An isoleucine, lying where a short strand runs into a helix, marks the binding site studied on this target, the RNA polymerase subunit Rpo4 from an unclassified Bathyarchaeota archaeon. Every structure and every mutation's effect described here was computed by prediction, and none was measured.

Target sequence: MQGDPLPYKVINSHPISNPEAKKILSSIGEENLDQFQKRTLDYTTKFSKVDAETAEKLIKELTTKFELTEVEAIEIVNCMPKTVEELRTFFAGGRRIIEMEKLNAIIDLLNAHSS

Starting nanobody: QVQLQESGGGLVQAGGSLRLSCAASGYTAGIVLMGWYRQAPGKEREFVAAILLGVGTNYADSVKGRFTISRDNAKNTVYLQMNSLKPEDTAVYYCAAIGPFGKFILYWGQGTQVTVSS

Computed backbone of the complex, before any changes:
Amino acid sequence: MQGDPLPYKVINSHPISNPEAKKILSSIGEENLDQFQKRTLDYTTKFSKVDAETAEKLIKELTTKFELTEVEAIEIVNCMPKTVEELRTFFAGGRRIIEMEKLNAIIDLLNAHSS
Amino acid sequence: QVQLQESGGGLVQAGGSLRLSCAASGYTAGIVLMGWYRQAPGKEREFVAAILLGVGTNYADSVKGRFTISRDNAKNTVYLQMNSLKPEDTAVYYCAAIGPFGKFILYWGQGTQVTVSS
């Protein structure tokens, strides 16, 4: 999506990863949160496999270098799949054909940032 | 889908006050956080203030003690009371909202111009 000459479009919403949501929500002091709010923060934390800075890096590389959609990149980073077979499920439920070389490179990228 | 509508921007002299409003409409039941960001010409959009479900608040250091975020108890409307305004507060102010839990979406308003003259 770099410098496309198409007419300007205003985009009023976009998905964010669980690590990014956790960072934003955690900036609010927990002492003021009720039990439902605390449970939700705990849930977001449980599903955040990497920190927000790592998630941003991964999403940017997945969308630019590997030309994935933003939604695909976010879902992949939320899950951090470990095998090519798991990774395939993020591409139209496995129906979009992605070269094995590209899938392996994505897994290598994810493994390099796994903690 | 959520729509955000800002109001209350305008021109004000340094030391003055403005109150911004942001009303959320549409599928608002899932909104967990609302807040304000601002963007000055030639700069990146920056965080100003946020409120979590009407109770948890946070502020950028540059506005602490001058700005107050609050929520209407009956509505998905938040307010930003901006006091002791400075020329460096000049920016387009954007309302933001995040929700729902599980698959978070970040929503933006259209923005409202705040101009602080010296």

Numbering runs sequentially along each chain rather than by an antibody scheme. Mutations always refer to the binder, and the residues it touches belong to the target. Initially, CDR3 paired with the target strand leading to that isoleucine, Ile16, while CDR1 and CDR2 lay near Ile28.

## Trial 1

Four mutations were combined: leucine 33 to isoleucine, leucine 52 to tyrosine, glycine 102 to phenylalanine and leucine 106 to threonine. Both Leu33 and Leu52 of the binder had touched Ile28, Gly102 had grazed Asn18 and Tyr43, and Leu106 had paired with the His14 backbone. Computed binding went down. No reliable pose emerged, leaving the cause unresolved.

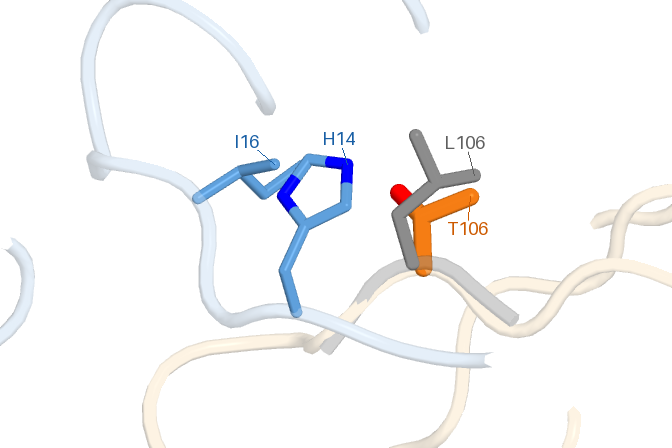
Leucine 106 to threonine, overlaid on the earlier pose near His14 and Ile16, with the old side chain gray, the new one orange and target residues blue. In every panel, a dashed line is a polar contact in that particular model; the text follows the consensus of the predictions, so the two can differ.

## Trial 2

This trial changed leucine 33 to methionine, isoleucine 98 to leucine, lysine 103 to isoleucine and isoleucine 105 to tryptophan. The first two had packed against Ile24 and its neighbors, while the others had only brushed Glu75 and Ser13 to Pro15, respectively. Computed binding rose, and all four were kept.

Binder Ile103 now packed on Pro15, Val71 and Ile74, Trp105 covered Ser13 to Pro15, and Leu98 met Ile16 and Leu25, although Met33 made little contact. Greater nonpolar burial probably helped, but no single mutation could be credited.

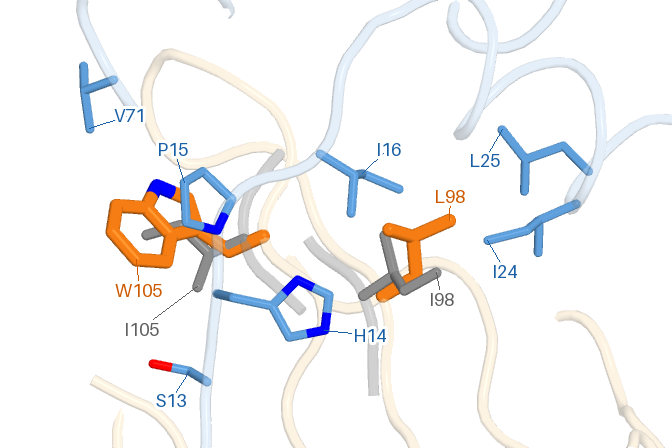
Isoleucine 98 to leucine and isoleucine 105 to tryptophan, near Ser13 to Ile16 and Leu25.

## Trial 3

The mutations were leucine 52 to tryptophan, glycine 54 to histidine, asparagine 58 to threonine and phenylalanine 104 to histidine. Binder Leu52 had touched Ile28 and Gln37, Gly54 had no stable partner, Asn58 had hydrogen-bonded to the Ser27 backbone, and Phe104 had sat among Ile16, Ala21, Tyr43 and Thr44. Computed binding fell sharply, and the complex became uncertain. A polar ring in that largely nonpolar pocket was one possible cause.

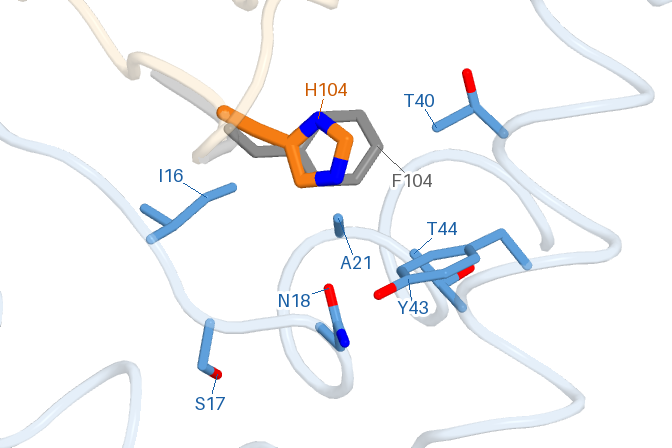
Phenylalanine 104 to histidine, among Ile16, Ala21, Tyr43 and Thr44.

## Trial 4

CDR3 received leucine 98 to proline, phenylalanine 104 to leucine, leucine 106 to proline and tyrosine 107 to arginine. The original residues had lined Ser13, His14 and Ile16. A large drop in computed binding followed, with no dependable pose. Proline lacks a backbone NH and may have interrupted the strand pairing.

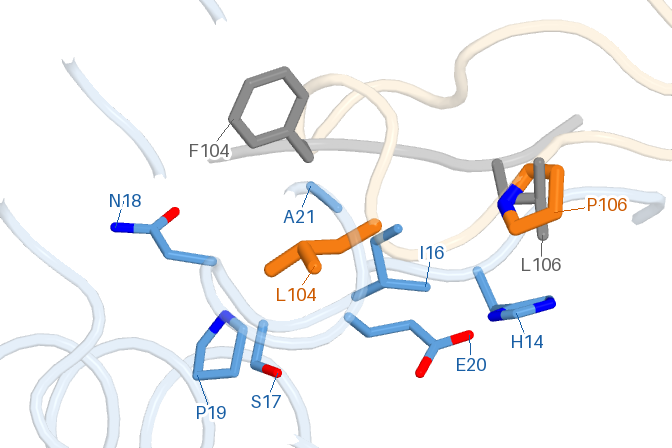
Phenylalanine 104 to leucine and leucine 106 to proline, overlaid on the earlier pose near His14, Ile16 and Ala21.

## Trial 5

Valine 32 to asparagine, leucine 52 to isoleucine, valine 55 to isoleucine and leucine 98 to tyrosine were tested together. Binder Val32 had grazed Leu25 and Thr40, Val55 had been free, Leu52 had touched Ile28 and Gln37, and Leu98 had met Ile16 and Leu25. Computed binding went far down. The pose was too uncertain to show why.

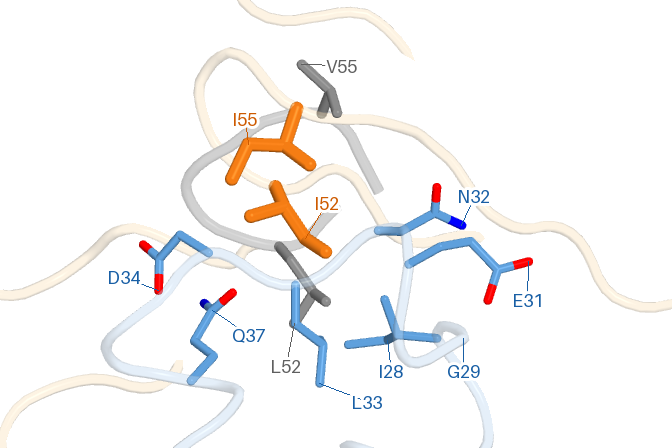
Leucine 52 to isoleucine and valine 55 to isoleucine, near Ile28, Asn32 and Gln37.

## Trial 6

CDR2 received leucine 53 to phenylalanine, glycine 56 to lysine, threonine 57 to isoleucine and asparagine 58 to tyrosine. Only the asparagine had made firm contacts, with Ser27 and Ile28. Computed binding dropped steeply, leaving no credible placement. Four larger side chains may have crowded the loop.

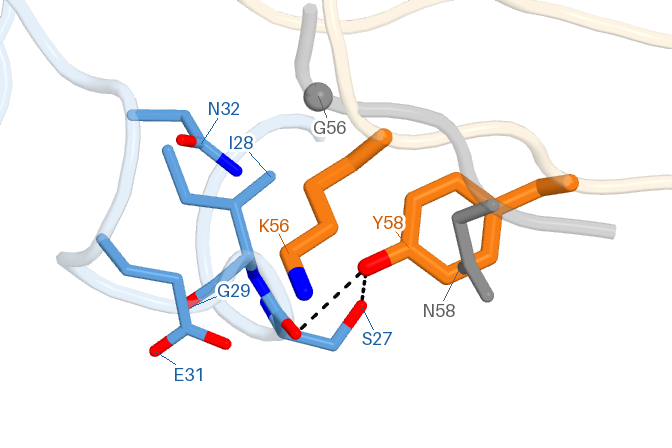
Asparagine 58 to tyrosine and glycine 56 to lysine, near Ser27, Ile28 and Asn32.

## Trial 7

Tryptophan 105 to serine replaced the ring covering Ser13, His14 and Pro15. This alone sent computed binding far down. The binder could no longer be placed reliably, suggesting that the strand needed broad side-chain cover as well as backbone pairing.

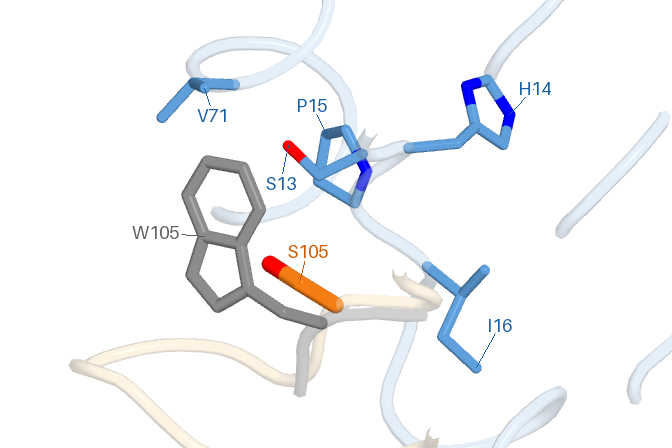
Tryptophan 105 to serine, beside Ser13, His14 and Pro15.

## Trial 8

Tyrosine 107 to leucine altered a residue that had rested on Ser13. Computed binding declined. The leucine only skimmed Asn12 and Ser13, and although binder Trp105 gained contact with Val71, the flat ring apparently suited the strand better.

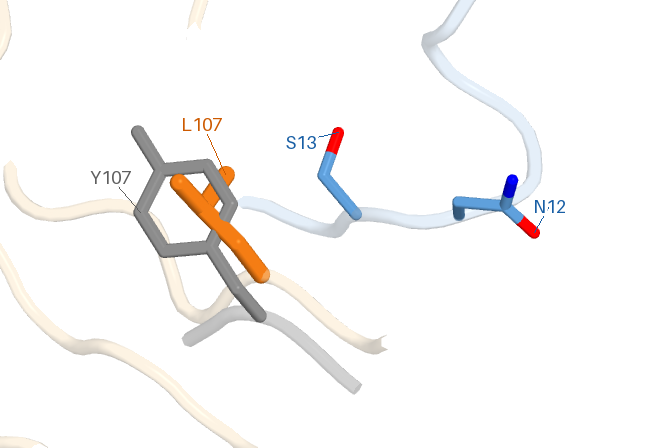
Tyrosine 107 to leucine, beside Asn12 and Ser13.

## Trial 9

Leucine 98 to proline was tested alone, at the contact with Ile16 and Leu25. The result was a large fall in computed binding, with no trustworthy pose. Proline probably shortened the nonpolar reach or distorted the base of CDR3, and could by itself have accounted for trial 4.

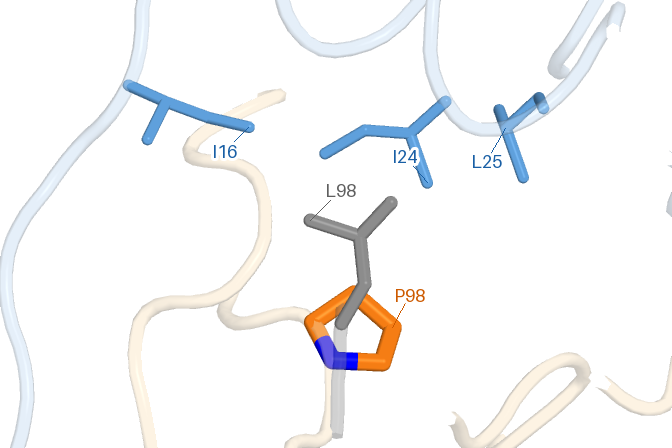
Leucine 98 to proline, overlaid on the earlier pose near Ile16, Ile24 and Leu25.

## Trial 10

Leucine 52 to threonine changed a residue packed against Ile28 and Gln37. Computed binding went up, making this the best design so far. The threonine retained both contacts and added a hydrogen bond to Gln37. Its methyl and hydroxyl groups likely suited this border between nonpolar and polar surface.

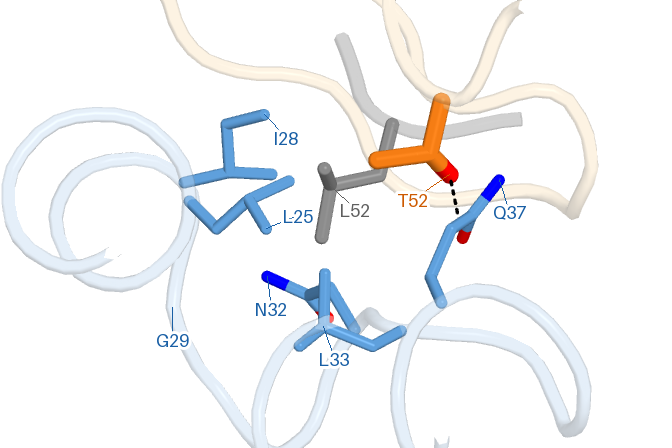
Leucine 52 to threonine, near Ile28 and Gln37.

## Trial 11

This variant carried leucine 53 to phenylalanine, asparagine 58 to tyrosine, phenylalanine 104 to threonine and leucine 106 to phenylalanine. The old residues had, in order, grazed Asp34 and Gln37, bonded to Ser27, filled the pocket beside Ile16, and paired with His14. Computed binding plunged. No firm pose remained, perhaps because several anchors changed at once.

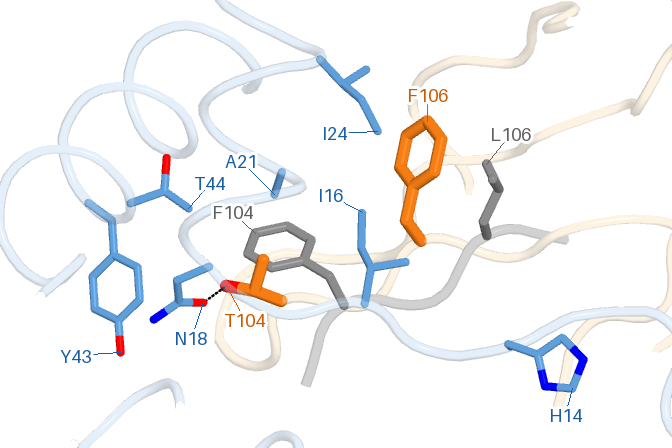
Phenylalanine 104 to threonine and leucine 106 to phenylalanine, near His14, Ile16 and Tyr43.

## Trial 12

Leucine 53 to asparagine and glycine 56 to histidine accompanied isoleucine 103 to tyrosine and phenylalanine 104 to leucine. Binder Leu53 had brushed Asp34 and Gln37, Gly56 had bonded to the Asn32 backbone, Ile103 had touched Pro15, Val71 and Ile74, and Phe104 had occupied its pocket. Computed binding ended much lower, with the pose unresolved. Leucine may have underfilled the pocket, though its effect was not isolated.

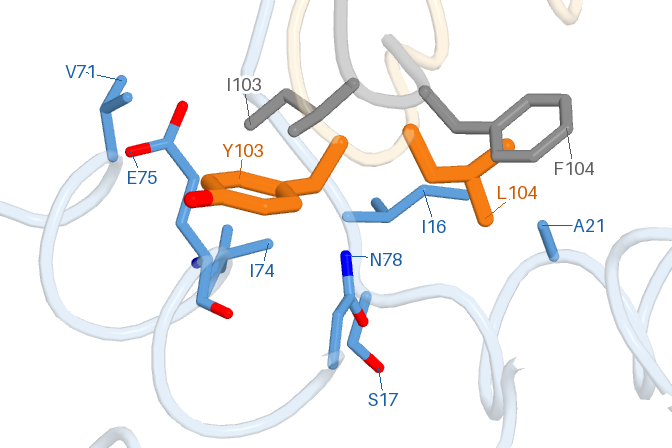
Phenylalanine 104 to leucine and isoleucine 103 to tyrosine, overlaid on the earlier pose near Ile16, Val71 and Ile74.

## Trial 13

The mutations were valine 32 to leucine, methionine 33 to valine, leucine 53 to proline and threonine 57 to histidine. The valine had packed on Leu25 and Thr40 and the methionine on Ile28, while the other two had made only glancing contacts. Computed binding increased, and the set was carried forward.

The pose shifted, with binder Leu32 reaching Phe36 and bonding through its backbone to Gln37, while Val33 stayed on Ile28. The gain may have reflected this overall reseating.

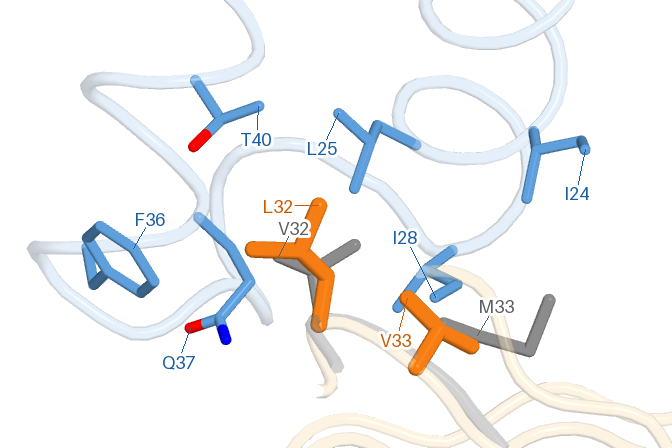
Valine 32 to leucine and methionine 33 to valine, near Ile28, Phe36 and Gln37.

## Trial 14

Valine 55 to glycine removed a side chain that had skimmed Asn32 and Asp34. Up went computed binding, and the glycine was retained. Binder Thr52 gained packing on Leu33 and Asp34, and Val33 on Gln37, while Leu32 lost its new contacts and Ile103 left Pro15. Glycine's flexibility probably let CDR2 settle against the target loop.

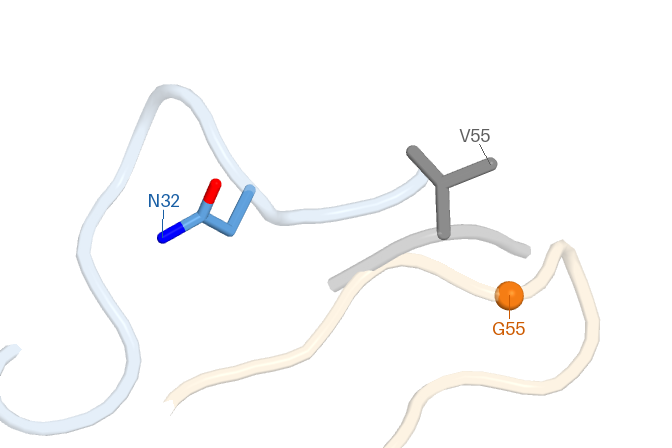
Valine 55 to glycine, near Asn32.

## Trial 15

Leucine 106 to tyrosine changed a residue that had paired with His14 and packed on His14, Ile16 and Ile24. Computed binding fell far below that of the best design so far. The backbone bond and Ile24 contact survived, but packing on His14 and Ile16 disappeared, as did a hydrogen bond from binder Trp108 to His14. The ring was probably too large for this niche.

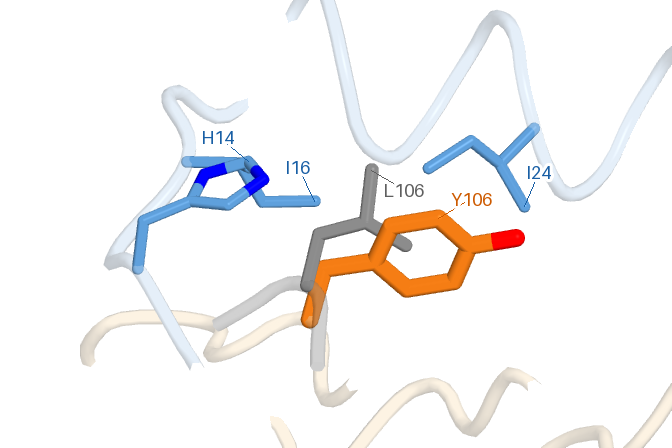
Leucine 106 to tyrosine, among His14, Ile16 and Ile24.

## Trial 16

Glycine 56 to phenylalanine added a side chain where the binder had grazed Asn32 and Asp34. Computed binding went down heavily. The ring packed on Asn32 and some contacts returned elsewhere, but binder Thr52 lost its Leu33 packing and its hydrogen bond to Asp34. The bulk seemed to disturb the close fit of CDR2.

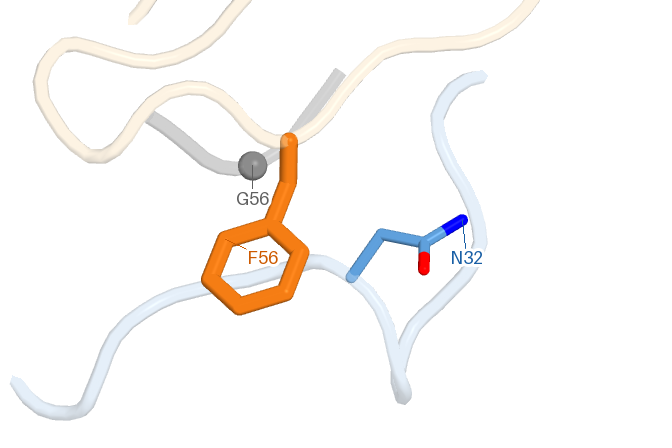
Glycine 56 to phenylalanine, near Asn32.

## Overall result

The best design came from trial 14 and accumulated the mutations of trials 2, 10, 13 and 14. Its computed binding was far above that of the start, and its interface was predicted with confidence.

Final nanobody: QVQLQESGGGLVQAGGSLRLSCAASGYTAGILVMGWYRQAPGKEREFVAAITPGGGHNYADSVKGRFTISRDNAKNTVYLQMNSLKPEDTAVYYCAALGPFGIFWLYWGQGTQVTVSS

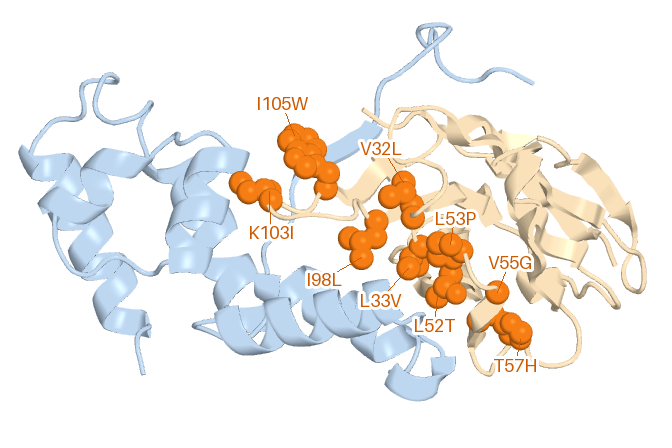
The final complex, with the target pale blue, the binder pale orange and side chains differing from the start shown as orange spheres.

The predictions favored a binder strand pairing through positions 104, 106 and 108 with the target's Ile16, His14 and Asn12. Along it, they favored large rings at 105 and 107 to cover the strand, and leucine at 106. Binder Leu98 and Ile103 supplied nonpolar contacts with Leu25 and Ile74, while Phe104 filled the pocket formed by Ile16, Ala21, Thr40, Tyr43 and Thr44, although it was never replaced alone.

Near the target's Ile28 to Asp34, the predictions favored a compact CDR2, with hydrogen-bonding threonine at 52, glycines at 55 and 56, and Asn58 still bonded to the target backbone. The clearest things to avoid were proline at 98, serine at 105, leucine at 107, and bulky rings at 56 or 106.